# Tuning a nanobody against UPF0235 protein E6J13_16115

The target is the bacterial UPF0235 protein E6J13_16115.

Target sequence: MTAATTRLKVRVSPGSRRPGIAGRHGDAWKVRVAAPPEDGKANEAVLRLLAETLDVPRSSVTLVSGQTSRDKIVVLNGLEQAQTERLLASAGKEGER

Starting nanobody, numbered sequentially along the chain: QVQLQESGGGLVQPGGSLRLSCAASGRTSNTRHESWFRQAPGKEREFVATAMVRTGRTFYADSVQGRFTVSRDNAKNTVYLQMNSLKPEDTAVYYCAILRSLPSGELQFYWGQGTQVTVSS

Predicted starting complex, target first:
């Protein structure tokens, strides 16, 4: 049996007063974080927010592309793709309040 | 080592109800998600429901939202799927699965053997 892997496209809005999953834009998940964009702070905040939202360890969440871009690719080893996307969709409904 | 034992499947008429059980034994520490998947003949496995162990939050596929409920009995280390208002399209083998996190941060799924649910008039 092949280990499950989830790959997410993420579009980041740093410096937000309302951090959370903000729904989808195309094939990407919109993510708001309070952290500022400089010195990798927004990147770390995005990965922590995803880990908390999905209830997985931070170490299972890896930024693989977009270190300096608001358009990022994140990989979660061991998570099933469709399940993960359902969880994010539910979190996004709550985060739009 | 984790073992998952499903039960409660069977034949039921449309509109009926069934409750599936999934008893977990063995090494279940650091369980993060307790989930149900299903697979109909000739189709890919599809997500049904998840409970997040730490928060108790639950999530459902659109096709079952409002009809299915996942719950847990901590004392028995058992997860349930209550299925109401069953439809012929719910016919499938239902699998229980848990997601554990290892100390390395690696995630692993463990799968039950499946239980058949058949909804037929």
């Amino acid at each position: 049996m092949t280990a499950a892997t989830t790959r997410l496209k993420v579009r980041v809005s740093p410096g937000s007063r309302r951090p959370g999953i903000a729904g989808r834009h195309g094939d990407a998940w919109k993510v708001r974080v309070a952290a500022p964009p400089e010195d990798g702070k927004a990147n770390e905040a995005v990965l922590r927010l995803l880990a908390e939202t999905l209830d997985v360890p931070r170490s299972s969440v890896t930024l693989v592309s977009g270190q300096t871009s608001r358009d990022k690719i994140v990989v979660l080893n061991g998570l099933e793709q469709a399940q993960t996307e359902r969880l994010l969709a539910s979190a996004g409904k709550e985060g739009e309040r | 080592q984790v073992q998952l034992q499903e039960s409660g499947g069977g034949l039921v008429q449309p509109g009926g109800s069934l409750r599936l059980s999934c008893a977990a034994s063995g090494r279940t520490s650091n369980t993060r998600h307790e989930s149900w998947f299903r697979q109909a003949p000739g189709k890919e496995r599809e997500f049904v429901a998840t409970a997040m162990v730490r928060t108790g939050r639950t999530f459902y596929a659109d096709s079952v939202q409002g009809r299915f409920t996942v719950s847990r009995d901590n004392a028995k280390n058992t997860v349930y799927l209550q299925m109401n208002s069953l439809k012929p399209e719910d016919t499938a083998v239902y699998y229980c699965a848990i997601l554990r996190s290892l100390p390395s941060g690696e995630l692993q799924f463990y799968w039950g053997q499946g239980t058949q649910v058949t909804v037929s008039s």

Every structure and outcome here comes from a prediction model, and nothing was measured.

## CDR2 and the CDR3 loop

Problem: What does F59W, a larger aromatic in the nanobody's CDR2, do?

Solution: Predicted binding is sharply reduced. Phe59 lies against the target's helical Leu87 and Ser90, but with tryptophan the model cannot place the nanobody reliably. The double ring may be too bulky here.

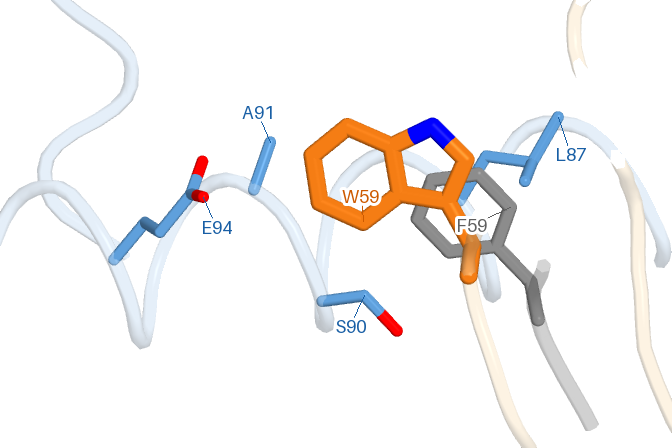
F59W near target Leu87, Ser90, Ala91 and Glu94, with the old side chain gray, the new one orange and target residues blue. Only one of the repeated predictions is pictured each time, with dashes for its possible hydrogen bonds; the text goes by what most predictions agree on, which may be fewer bonds.

Problem: Does S101T in CDR3 make a difference?

Solution: Predicted binding is essentially unchanged. Serine rests on the target's Pro57, whereas threonine only grazes it, and the nanobody's Leu99 loses its packing against target Leu79. The starting sequence remains the working design.

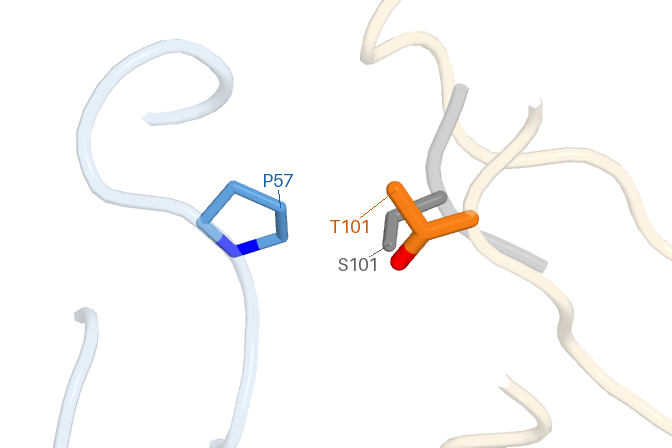
S101T beside target Pro57.

Problem: How does T50Q in CDR2 fare?

Solution: It scores below the working design. Thr50 hydrogen-bonds to the target's Gln83, and the variant has no dependable binding mode. Glutamine can also form hydrogen bonds, but is perhaps too long for this gap.

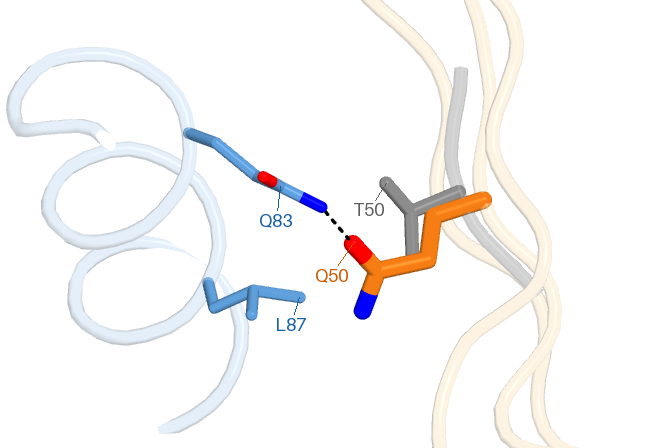
T50Q with target Gln83 and Leu87.

## CDR1 and CDR3 around the target's Leu79

Problem: What happens when H33Y in CDR1 is paired with S101K in CDR3?

Solution: Predicted binding is greatly improved, and the pair enters the working design. Tyr33 keeps histidine's hydrogen bond to the backbone of target Leu54, and trades the one to Gln83 for packing against Leu79, Gln83 and Leu87. Lys101 sits on target Pro57, as serine did.

Elsewhere, the nanobody's Phe109 reaches target Ala4, while its Arg32 and Met52 lose some packing. A larger ring plausibly suits the leucine-rich patch, but the two substitutions cannot be credited separately.

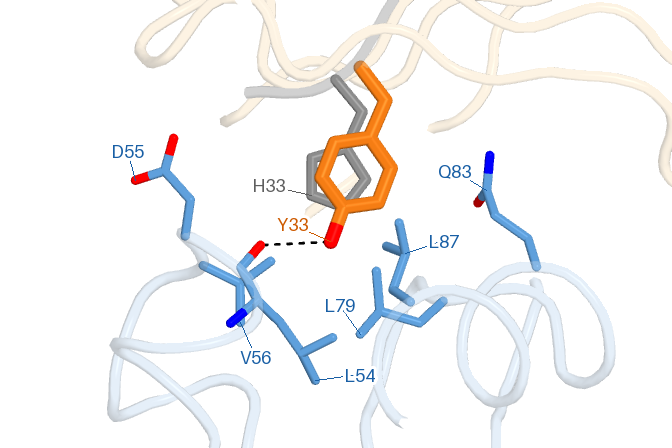
H33Y among target Leu54, Leu79, Gln83 and Leu87.

Problem: What about Y33I together with F109K in CDR3?

Solution: The pair scores far below the working design, and no convincing complex emerges. Isoleucine cannot supply Tyr33's hydrogen bond, while lysine puts a charge where Phe109 covered the target's Ala4, Leu79 and Glu80. Either change could be responsible.

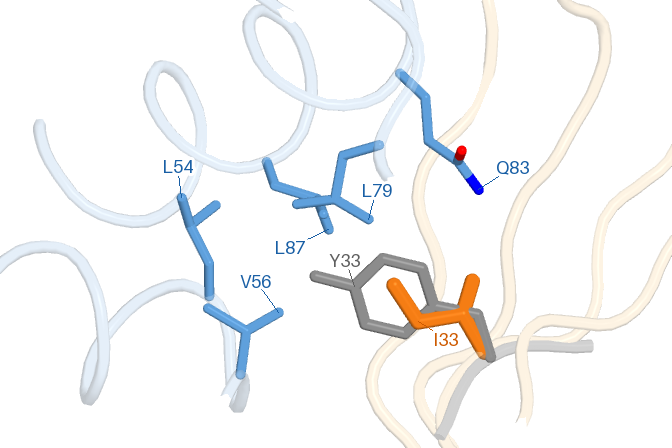
Y33I near target Leu54, Leu79, Gln83 and Leu87.

Problem: What is the effect of L107N in CDR3?

Solution: Predicted binding is much reduced. Leu107 nestles against the target's loop residues Val56, Pro57, Gly78 and Leu79, whereas the asparagine variant finds no reliable position. A polar amide is probably a poor match for this greasy patch.

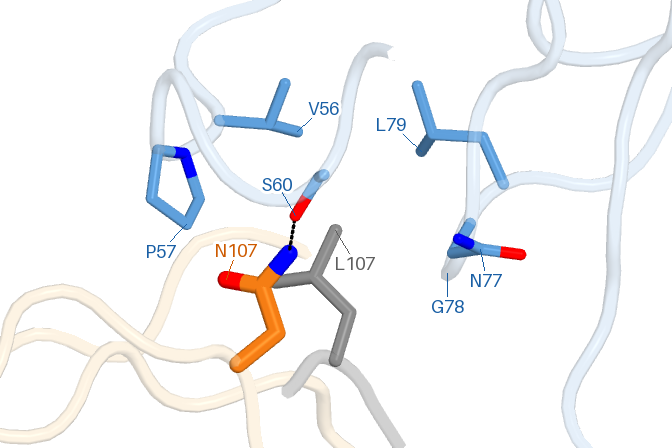
L107N with target Val56, Pro57, Gly78 and Leu79.

Problem: Does adding a hydroxyl with F109Y matter?

Solution: Predicted binding is improved, so Tyr109 joins the working design. The ring still packs against the target's Ala4, Leu79 and Glu80, and the residue now hydrogen-bonds to Gln83 and the Glu80 backbone. Gaining polar partners without giving up packing is the likely benefit.

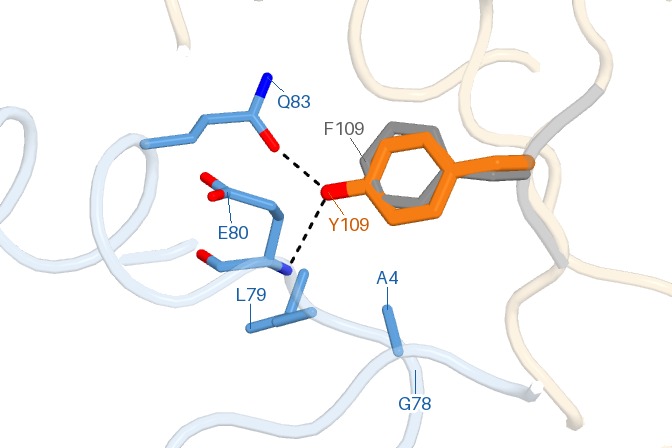
F109Y with target Ala4, Leu79, Glu80 and Gln83.

Problem: What does shortening a CDR1 acid with E34D do?

Solution: Predicted binding is about the same, and Glu34 stays. Neither side chain makes lasting contact with the target, which may explain the indifference.

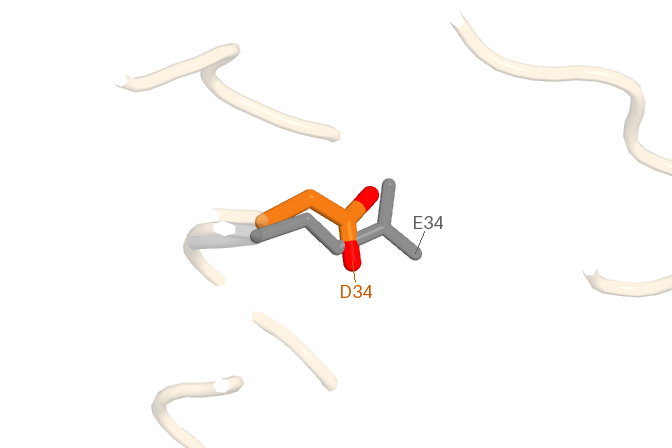
E34D, with no target residue close enough to draw.

## The target's Glu80 and the adjoining helix

Problem: How do two leucines, F59L and Y109L, perform together?

Solution: They score below the working design. Leu59 packs on the target's Arg86 and Leu87 instead of Leu87 and Ser90. Leu109 loses tyrosine's hydrogen bonds and merely brushes target Ala4. The salt bridge between nanobody Arg57 and target Glu94 also disappears, and this round alone cannot apportion the loss.

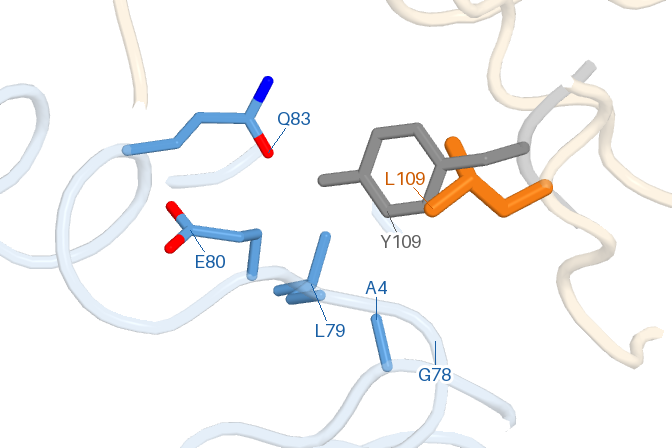
Y109L near target Ala4, Leu79, Glu80 and Gln83.

Problem: What follows from L99P in CDR3?

Solution: Predicted binding is severely reduced, with no trustworthy placement of the nanobody. Leu99 only skims the target's Gly78 and Leu79, so its contacts do not explain the drop. Proline may distort the base of the loop.

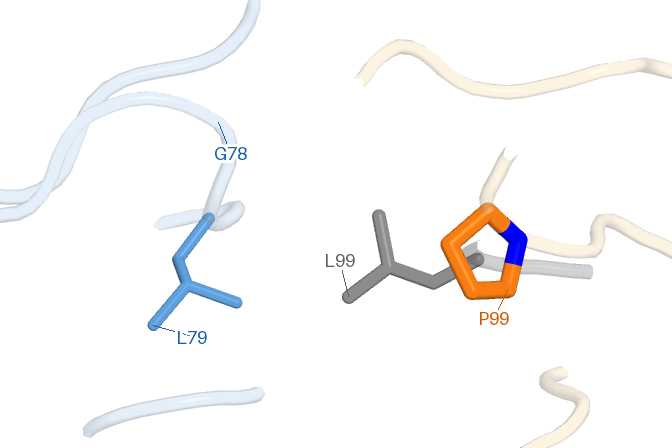
L99P, laid onto the earlier design's pose, near target Gly78 and Leu79.

Problem: What does Y109L do by itself?

Solution: This too scores below the working design. Both hydrogen bonds go, as does the packing on target Leu79 and Glu80, leaving a faint touch on Ala4. Leucine seems to lack the ring's reach, and could account for the decline seen alongside F59L.

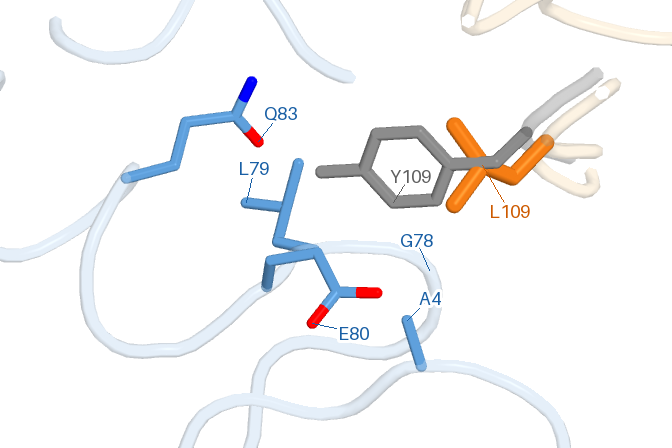
Y109L alone, with target Ala4, Leu79, Glu80 and Gln83.

Problem: How does a small polar residue, F59S, compare in CDR2?

Solution: Predicted binding is largely unchanged, and the working design keeps Phe59. Serine touches the target's Arg86 and Leu87 and hydrogen-bonds to Ser90. The nanobody's Thr50 swaps its hydrogen bond for packing, and its Tyr33 loses some contact. Position 59 apparently tolerates shrinking better than growing.

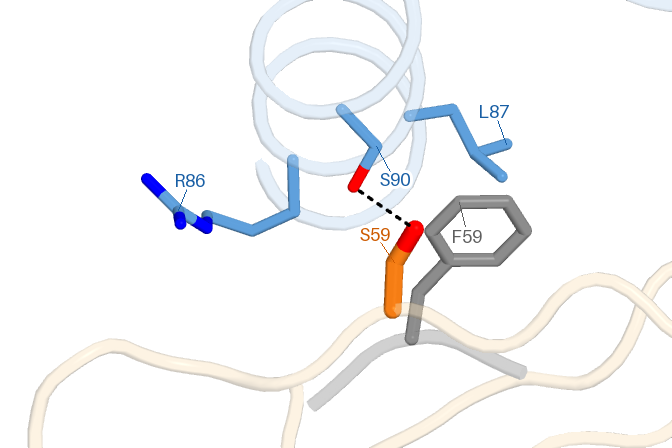
F59S with target Arg86, Leu87 and Ser90.

## The hydrophobic surface from Leu54 to Leu87

Problem: What does a positive charge, L99K, do in CDR3?

Solution: The variant scores far below the working design and has no well-defined binding mode. Again, leucine's light touch on target Gly78 and Leu79 explains little. Taken with proline, this suggests that Leu99 supports CDR3 in a way neither replacement can.

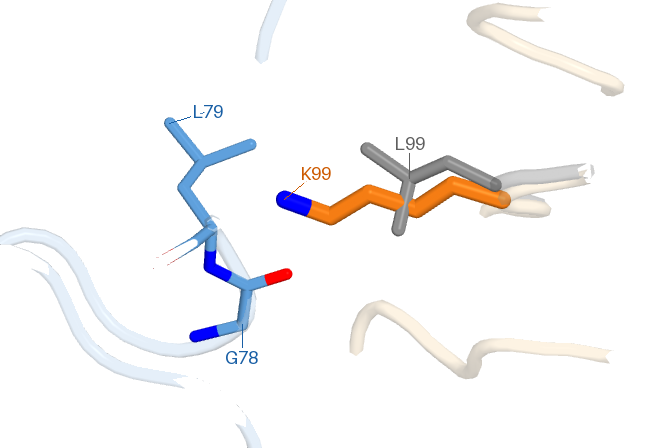
L99K, laid onto the earlier design's pose, near target Gly78 and Leu79.

Problem: What comes of Y33M in CDR1?

Solution: Predicted binding is strongly reduced. Methionine still meets the target's Gln83 and Leu87, but loses Leu79 and the hydrogen bond to the Leu54 backbone. Histidine and tyrosine both make that bond, so hydrophobic bulk alone appears insufficient.

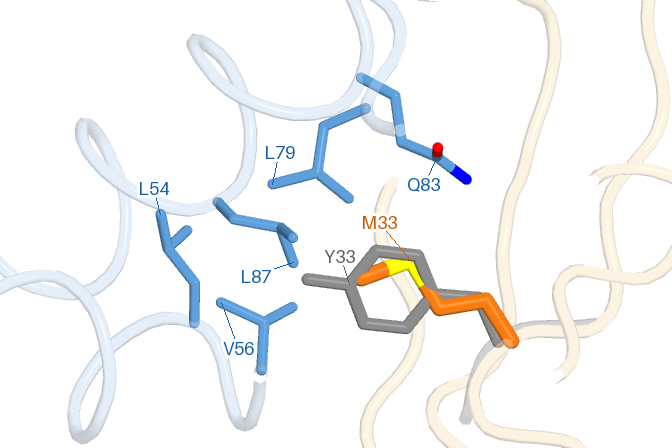
Y33M among target Leu54, Leu79, Gln83 and Leu87.

Problem: How does an aromatic, L107Y, fare in CDR3?

Solution: It scores far below the working design. Leucine's packing on target Val56, Pro57, Gly78 and Leu79 gives way to an uncertain complex. Together with asparagine, this points to a site selective for both size and nonpolar character.

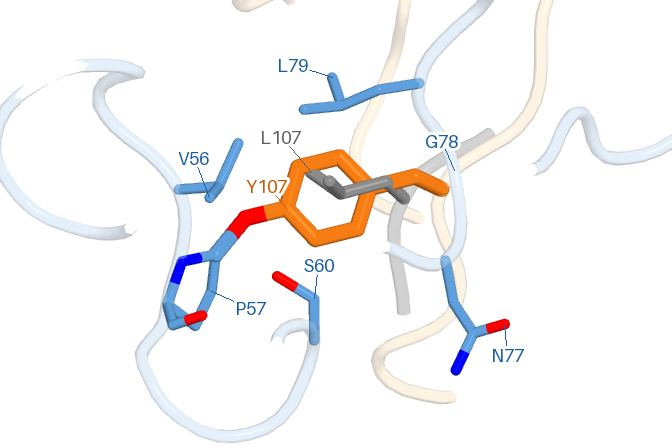
L107Y with target Val56, Pro57, Gly78 and Leu79.

Problem: What is the effect of K101V in CDR3?

Solution: Predicted binding is improved, and valine is carried forward. Like lysine, it packs on the target's Pro57. The nanobody's Phe59 shifts from target Ser90 toward Gln83 and Arg86, and its Arg54 loses packing on target Asp55. A compact nonpolar group may suit the proline ring, though the contacts do not settle the reason.

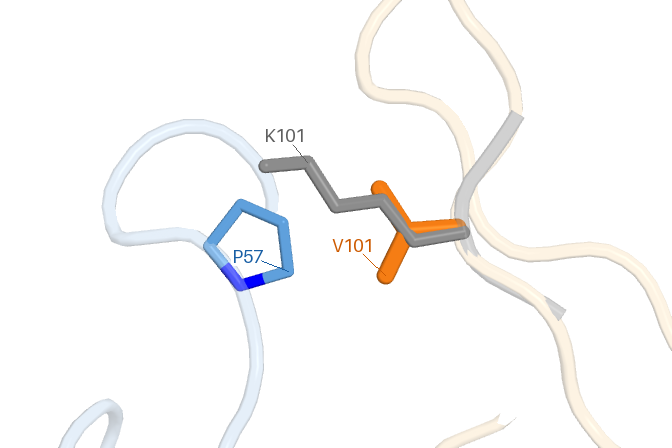
K101V beside target Pro57.

## The whole interface

The best design carries H33Y, S101V and F109Y. It scores far above the start, and its interface is predicted with confidence.

Final sequence: QVQLQESGGGLVQPGGSLRLSCAASGRTSNTRYESWFRQAPGKEREFVATAMVRTGRTFYADSVQGRFTVSRDNAKNTVYLQMNSLKPEDTAVYYCAILRVLPSGELQYYWGQGTQVTVSS

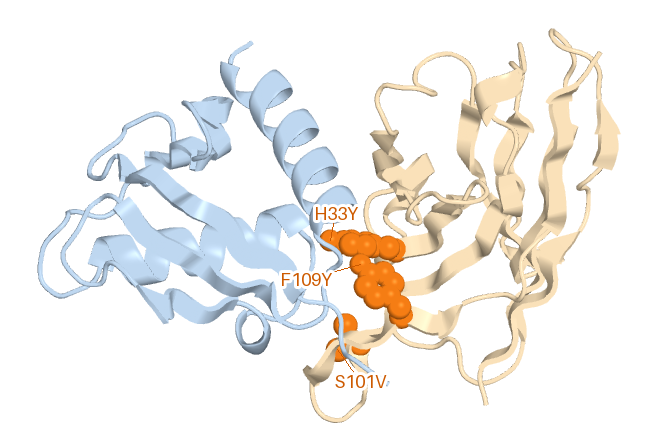
The final complex, with the target pale blue, the nanobody pale orange and side chains that differ from the start as orange spheres.

## What this target wants

The predictions favor tyrosine at nanobody positions 33 and 109, where each combines packing on target Leu79 with a hydrogen bond to the target's backbone. They favor leucine at 107 against the patch around target Val56 and Pro57, valine at 101 on that proline, and leucine at 99 despite its slight contact.

Target Gln83 is a polar hub, hydrogen-bonded by the nanobody's Ser35, Thr50 and Tyr109. Salt bridges join nanobody Arg54 to target Asp55 and nanobody Asp62 to target Arg86, though neither was tested by substitution.

The model accepts phenylalanine or serine at nanobody position 59, and either acid at 34. It disfavors extra bulk at 50 and 59, asparagine or tyrosine at 107, proline or lysine at 99, and aliphatic replacements for either tyrosine.